Scientist: The target is GTP pyrophosphokinase from Pseudomonadota: MVLIEMALQRALSAYMGKVDKAGMPYILHPLRLMARFTDPFEQAVSLLHDVIEDSDTTAEDLLNEGFPEFVVEVVVILSRRRGESYADFIERICLNPLARKIKLADIEDNLNVLRLASLGESDLRRVSKYHQAWKRLSTFEAGQ

The starting antibody Fv, numbered sequentially along each chain, is: VH: QITLKESGPTLVKPTQTLTLTCTVSGFSVKLASVHWIRQPPGKALEWLGVISPDGDKKYNAAFMSRLTITKDNSKNQVVLTMNNMDPVDTATYYCARKEPDNPALAYWGQGTLVTVSS VL: DIQMTQSPSSLSASVGDRVTITCKASQDVGSFLAWYQQKPGKAPKLLIYDASDRYTGVPDRFSGSGYGTDFTFTISSLQPEDIATYFCQQSALAQRTFGQGTKLEIK

The predicted pose of the binder on its target:
Amino acid sequence: MVLIEMALQRALSAYMGKVDKAGMPYILHPLRLMARFTDPFEQAVSLLHDVIEDSDTTAEDLLNEGFPEFVVEVVVILSRRRGESYADFIERICLNPLARKIKLADIEDNLNVLRLASLGESDLRRVSKYHQAWKRLSTFEAGQ
Amino acid sequence: QITLKESGPTLVKPTQTLTLTCTVSGFSVKLASVHWIRQPPGKALEWLGVISPDGDKKYNAAFMSRLTITKDNSKNQVVLTMNNMDPVDTATYYCARKEPDNPALAYWGQGTLVTVSS
Amino acid sequence: DIQMTQSPSSLSASVGDRVTITCKASQDVGSFLAWYQQKPGKAPKLLIYDASDRYTGVPDRFSGSGYGTDFTFTISSLQPEDIATYFCQQSALAQRTFGQGTKLEIK
């Protein structure tokens, strides 16, 4: 039972049939993130980072499936809570080094606007939000 | 309306442990970080630490050997514990929360003066 | 730590004067710089965030500018109620640090 294979199976199950804004299978997003890392825990978190937010998967489901507590904790940190402002979400991610590293990769993938057919007003607002978050995460360093 | 209020002893003897409680309303400690800051009389503000909704903590390096910040989600409270108090630790202690859309500390409690003396 | 050096340490000015306070960070803090007003016996009150953005309810006479390491806070026309101590504060790191303050008095 290899951690990456477990994460791939869960991610595929969670995202089956979903598409991104360009009409491509949503699973391609976490796969691109996974490919940026070589560490198995970073790869697993990349694959799982949206499963709680974007499906019926719970943290308890992940624990019962045998994912390490450390991995599940970071996935929970990466999952925005109801009633939480986006800036507060980014702020708490800043305090966890692994969550911060994964979120930077996530935002960088989301900022690739060339995959979009067009850029409307809502797309520009989303790009602005991501750019602000990226600056916060990138500037929030170090030694702490 | 967002409010924070510090409570605890106002007089502590040298070497004793200080415990202060921040009770918040208008938001949940499950959703926003709470910071602790102090101000010695006539001196600059000193940031002490933060606890996140997830329980992650950061402490000021100068105090980290003596500080613990914990929280109780059910009571909507954050607790500061500072060991081995000394007269130089006499200060007004504040809890604070950042503005929802930026990292600036917008919401402050009224503060509580803690005096450390024999 | 990032040290915040604020000047002047005290300042006297007349009502209607333009007041300028500076703050220098020991490292690049980008735009993550705030200004606070504090009156005796009170908690700090946020005036400016992100170096130049006025917080809700703060009068137009208060402004800020700068980026990186050098920041300026300005009161365009001093009012009697502006007697206070003013602090800069960086939030680029988890560990916030504050300037030593500028005590502002009316002549």

Colleague: All the structures and outcomes here come from computation, not from experiment.

Scientist: Does L:Phe32→Asn, in the light chain, cost us anything in binding?

Colleague: Yes, predicted binding falls sharply. In CDR-L1, L:Phe32 rests against Lys135, Arg136 and Thr139 on a target helix. The variant has no reliable pose, so its contacts are unknown. A small, polar amide is probably a poor substitute for a ring lying along the hydrocarbon stems of lysine and arginine.

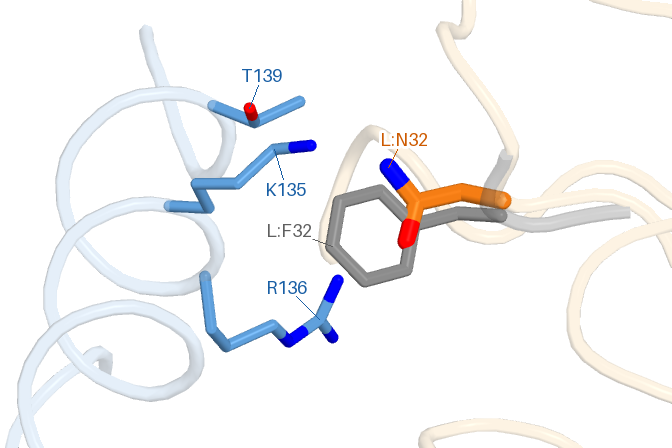
L:Phe32→Asn is overlaid on the earlier pose, with the old side chain gray, the new one orange, and target Lys135, Arg136 and Thr139 blue. These views use one predicted model apiece and draw its polar contacts as dashes; the description keeps to bonds found in a majority of the models.

Scientist: How would you describe the impact of H:Asp101→Arg, in the heavy chain?

Colleague: Strongly negative, by the prediction. This CDR-H3 aspartate only grazes target Ala87, and with arginine the complex cannot be modelled with confidence. So faint a contact doesn't explain the loss, though the added length or reversed charge may disturb the loop.

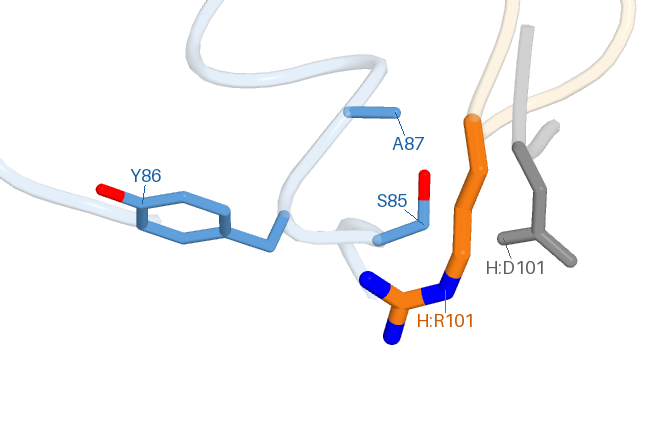
H:Asp101→Arg is overlaid on the earlier pose beside target Ser85, Tyr86 and Ala87.

Scientist: So if I introduce H:Asp56→Met, does binding go down?

Colleague: Yes, it is predicted to drop steeply. In CDR-H2, H:Asp56 brushes target Ile77, Leu95 and Asn96. Methionine might seem to suit the hydrophobic residues there, but no dependable pose emerges, and those light contacts leave the cause unclear.

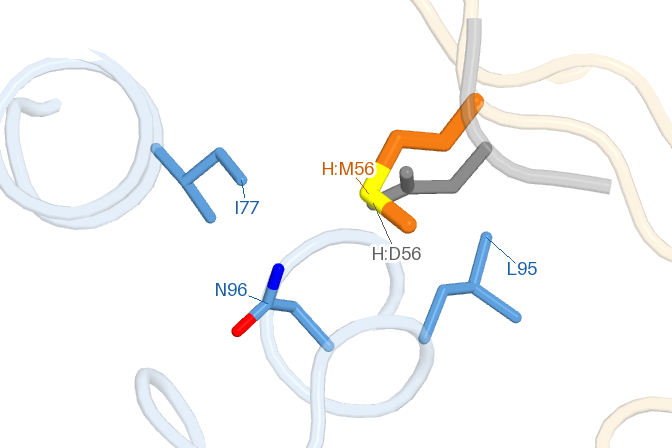
H:Asp56→Met is shown with target Ile77, Leu95 and Asn96.

Scientist: Does H:Asp54→Phe weaken or strengthen the grip on the target?

Colleague: It greatly weakens the predicted grip. H:Asp54, also in CDR-H2, forms salt bridges with target Arg81 and Arg92 and lies against Ile77 and Arg92. The variant cannot be placed reliably, presumably because a bulky, neutral ring offers those arginines no counter-charge.

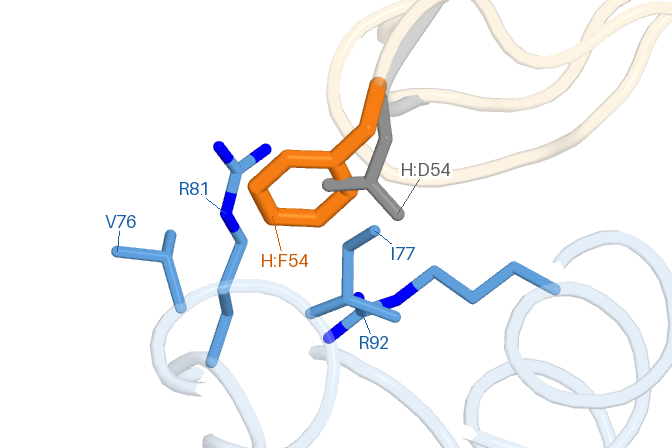
H:Asp54→Phe is shown among target Val76, Ile77, Arg81 and Arg92.

Scientist: Estimate whether H:Lys30→Thr improves, impairs or maintains binding.

Colleague: It improves predicted binding, and this variant becomes the current lead. Either residue at this CDR-H1 position makes a backbone hydrogen bond to target Arg81, while elsewhere H:Val50 loses its packing against target Leu95. The contacts show no obvious gain, but removing a positive charge near Arg81 may ease repulsion.

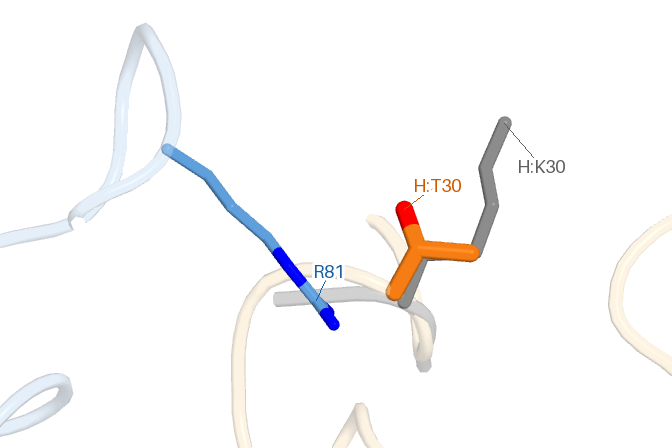
H:Lys30→Thr is shown next to target Arg81.

Scientist: With that carried forward, does H:Lys98→Thr cost us anything?

Colleague: Yes, a great deal of predicted binding. In CDR-H3, H:Lys98 makes a salt bridge with target Asp88 and leans on Glu91 in the same helix. Threonine is short and neutral, so it cannot form that bridge. With no trustworthy pose for this variant, though, I can't say that this is the cause.

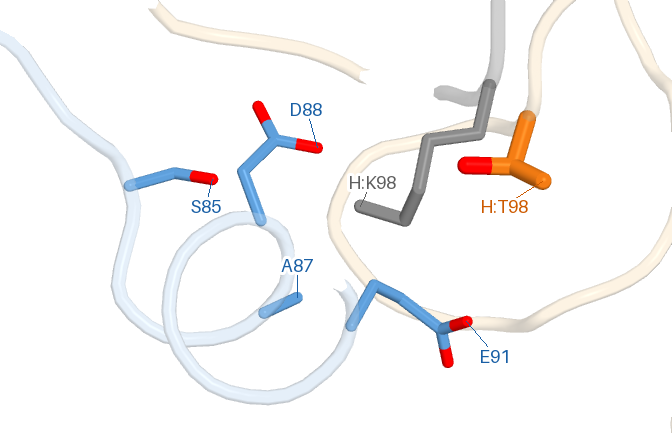
H:Lys98→Thr is shown with target Ser85, Ala87, Asp88 and Glu91.

Scientist: What is the impact of L:Phe32→Tyr?

Colleague: Very negative, according to the model. Tyrosine keeps the ring that covers target Lys135, Arg136 and Thr139, yet it gives no convincing pose. Taken with the asparagine result, this suggests the spot prefers a plain hydrophobic ring, perhaps having neither room nor a partner for the hydroxyl.

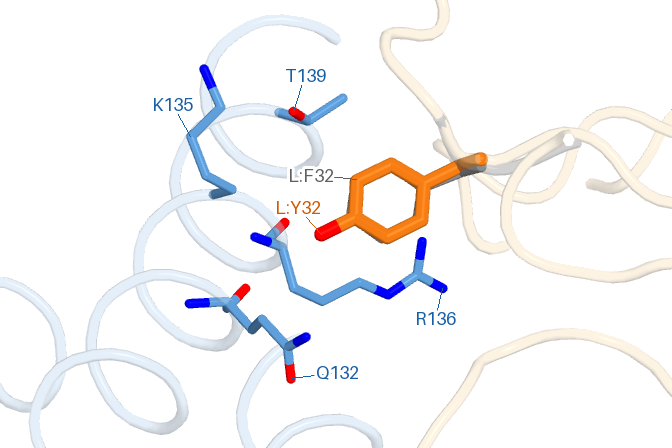
L:Phe32→Tyr is overlaid on the earlier pose with target Gln132, Lys135, Arg136 and Thr139.

Scientist: If I put in L:Ser91→Asp, does binding go down?

Colleague: Yes, computed binding drops. The backbone hydrogen bond from this CDR-L3 position to target Arg136 persists, but aspartate gains no salt bridge. H:Val50 regains target Leu95, while H:Leu31 loses target Gly83. One reading is that the carboxylate pays for shedding water without earning an ion pair in return.

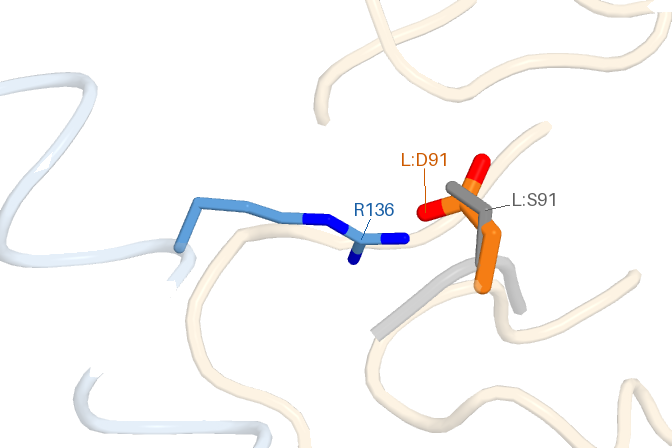
L:Ser91→Asp is shown beside target Arg136.

Scientist: Would H:Glu99→Asp loosen or tighten the grip?

Colleague: It tightens the predicted grip, so it joins H:Thr30 in the current lead. Both side chains at this CDR-H3 position only skim target Asp88, so the contacts don't account for the gain. Aspartate keeps the charge on a shorter arm, which might sit more comfortably near an acidic neighbour.

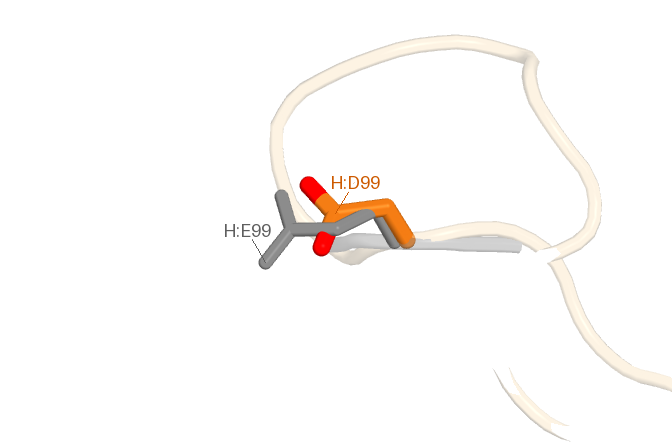
H:Glu99→Asp is shown with no target residue near enough to be drawn.

Scientist: What is your estimate for L:Leu93→Ile: improved, impaired or maintained?

Colleague: Binding is expected to improve, and the change is carried forward. In CDR-L3, leucine lies against target Glu141, whereas isoleucine meets Gly143. In addition, H:Asp56 settles against target Leu95, and L:Tyr67 gains a hydrogen bond to target Lys135. Branching closer to the backbone may adjust how the Fv sits, so the benefit need not be local.

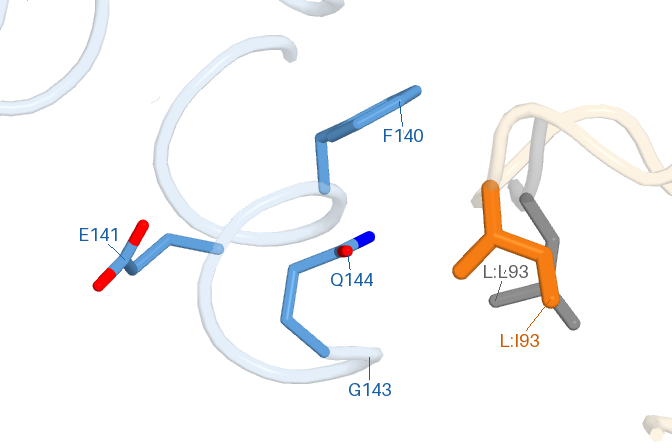
L:Leu93→Ile is shown with target Phe140, Glu141, Gly143 and Gln144.

Scientist: Is there any binding cost to H:Leu31→Trp?

Colleague: Yes, the predicted cost is heavy. This CDR-H1 leucine fits against Arg81 and Gly83 in a target loop. Tryptophan keeps Gly83 but trades Arg81 for Glu84. H:Asp54 picks up packing against target Arg92, which it lacks in the current lead, and L:Tyr67 loses its bond to target Lys135. The indole may be too large for leucine's place beside Arg81.

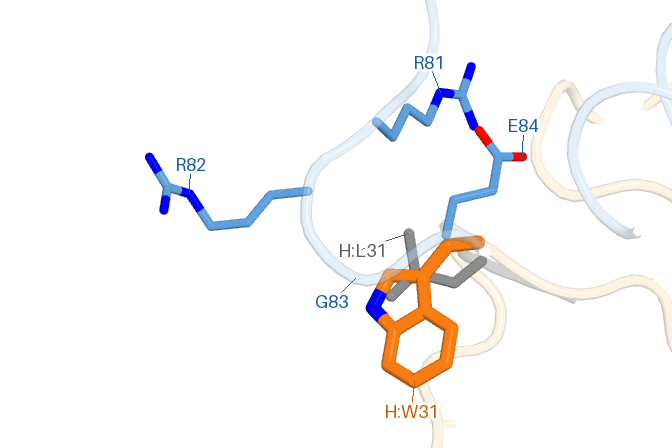
H:Leu31→Trp is shown along target Arg81, Arg82, Gly83 and Glu84.

Scientist: How would you describe the effect of H:Asp54→Glu?

Colleague: Markedly negative in the prediction, although glutamate keeps the salt bridges to target Arg81 and Arg92 and the contact with Ile77. The differences lie elsewhere. H:Lys58 meets target Ala142, and target Glu141 gains packing from L:Ile93 and a backbone hydrogen bond with L:Ala94. Meanwhile H:Asp56, L:Phe32 and L:Tyr67 lose target Leu95, Thr139 and Lys135, respectively. I infer that holding the bridges with a longer side chain shifts the whole Fv, so reach matters here as well as charge.

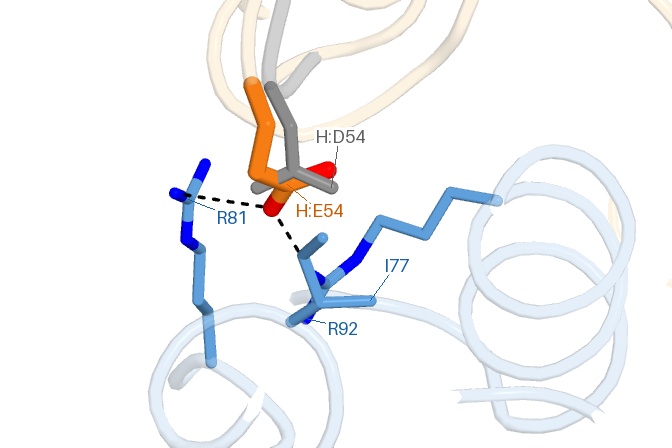
H:Asp54→Glu is shown with target Ile77, Arg81 and Arg92.

Scientist: And if I introduce H:Pro100→Tyr, does binding fall?

Colleague: Yes, modelled binding falls a long way. Tyrosine keeps the backbone hydrogen bond to target Ser85, presses against that residue and adds main-chain hydrogen bonds with target Tyr86 and Ala87. These richer contacts don't explain a loss. Proline restricts the backbone, and its value may lie in holding CDR-H3 in shape.

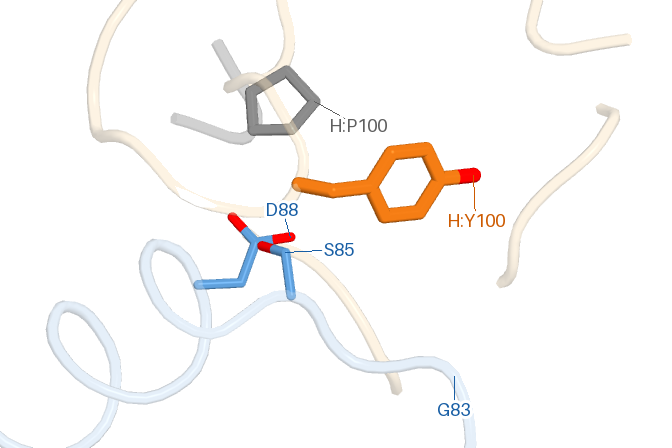
H:Pro100→Tyr is shown near target Gly83, Ser85 and Asp88.

Scientist: On the current lead, does H:Lys98→Thr weaken or strengthen the grip?

Colleague: It strengthens the predicted grip, and the change is kept. Lysine's salt bridge to target Asp88 and packing against Glu91 give way to glancing contacts with both. H:Val50 replaces H:Asp56 against target Leu95, and the bond from L:Tyr67 to target Lys135 goes. None of that clearly explains a gain.

The same change fares very badly in the earlier background, which lacks H:Asp99 and L:Ile93. The adjacent H:Asp99 is a plausible reason for the reversal, but no variant separates the two.

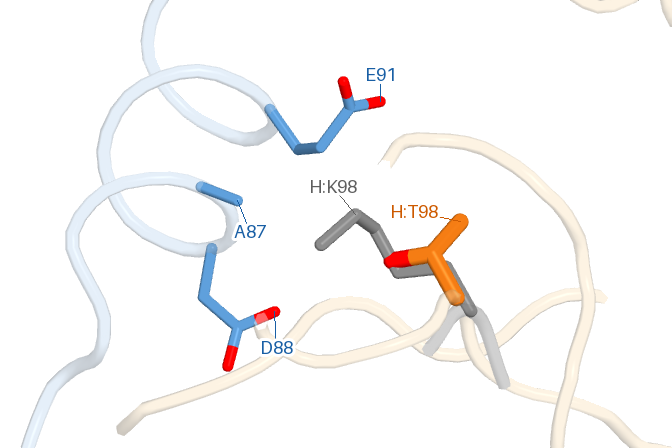
H:Lys98→Thr is shown with target Ala87, Asp88 and Glu91.

Scientist: Estimate whether H:Ser52→Trp improves, impairs or maintains binding.

Colleague: It is predicted to impair binding severely. This small CDR-H2 residue tucks against target Arg92, and with tryptophan no credible pose is found. The large ring probably crowds the helix and the arginine that H:Asp54 pairs with.

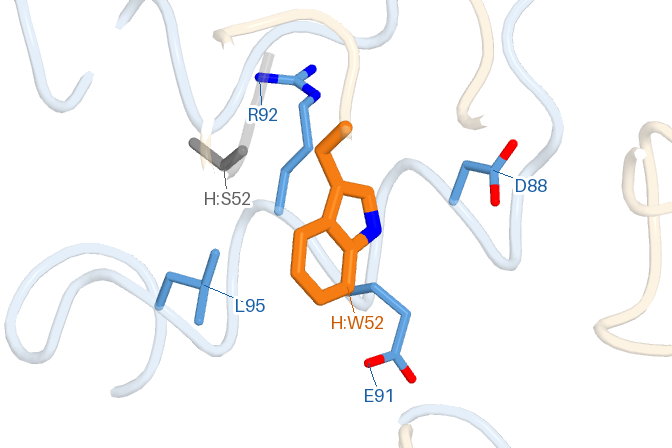
H:Ser52→Trp is shown with target Asp88, Glu91, Arg92 and Leu95.

Scientist: Which design comes out best overall?

Colleague: The one combining H:Lys30→Thr, H:Lys98→Thr, H:Glu99→Asp and L:Leu93→Ile. Its predicted binding is far better than that of the start, and its interface is modelled with confidence.

Its sequence is: VH: QITLKESGPTLVKPTQTLTLTCTVSGFSVTLASVHWIRQPPGKALEWLGVISPDGDKKYNAAFMSRLTITKDNSKNQVVLTMNNMDPVDTATYYCARTDPDNPALAYWGQGTLVTVSS VL: DIQMTQSPSSLSASVGDRVTITCKASQDVGSFLAWYQQKPGKAPKLLIYDASDRYTGVPDRFSGSGYGTDFTFTISSLQPEDIATYFCQQSAIAQRTFGQGTKLEIK

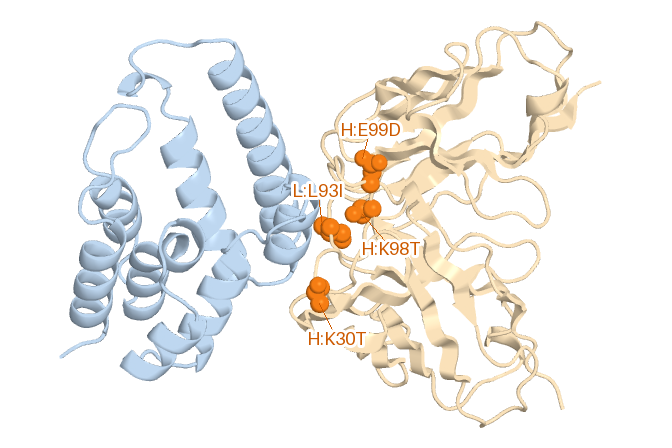
The whole final complex is shown with the target pale blue, the binder pale orange and the side chains that differ from the start as orange spheres.

Scientist: So what does this target want from a binder?

Colleague: The predictions favor a short acid, H:Asp54, pairing with target Arg81 and Arg92. Compact side chains surround it: H:Ser52 and H:Pro53 against Arg92, H:Val50 against target Leu95, and neutral H:Thr30 and aliphatic H:Leu31 at Arg81. The target's acidic Asp88 and Glu91 are met by H:Arg97 and L:Arg96, though no variant tests those arginines, and H:Pro100 is preferred to tyrosine at target Ser85.

On the helix bearing target Lys135, Arg136 and Thr139, they favor the unadorned ring of L:Phe32, with neutral L:Ser91 and H:Pro103 also meeting Arg136. Further along, L:Ala94 and L:Ile93 supply nonpolar contacts to target Phe140 and Gly143.

They argue against large aromatics in place of H:Leu31, H:Ser52, H:Asp54 or H:Pro100, against polar groups at L:Phe32, and against the longer replacements for H:Asp54, H:Asp56 and H:Asp101. They favor H:Thr98 only in the background with H:Asp99 and L:Ile93. Overall, they reward side chains of equal or smaller size at selected positions, each judged in the context of the others, over bulk added for extra contacts.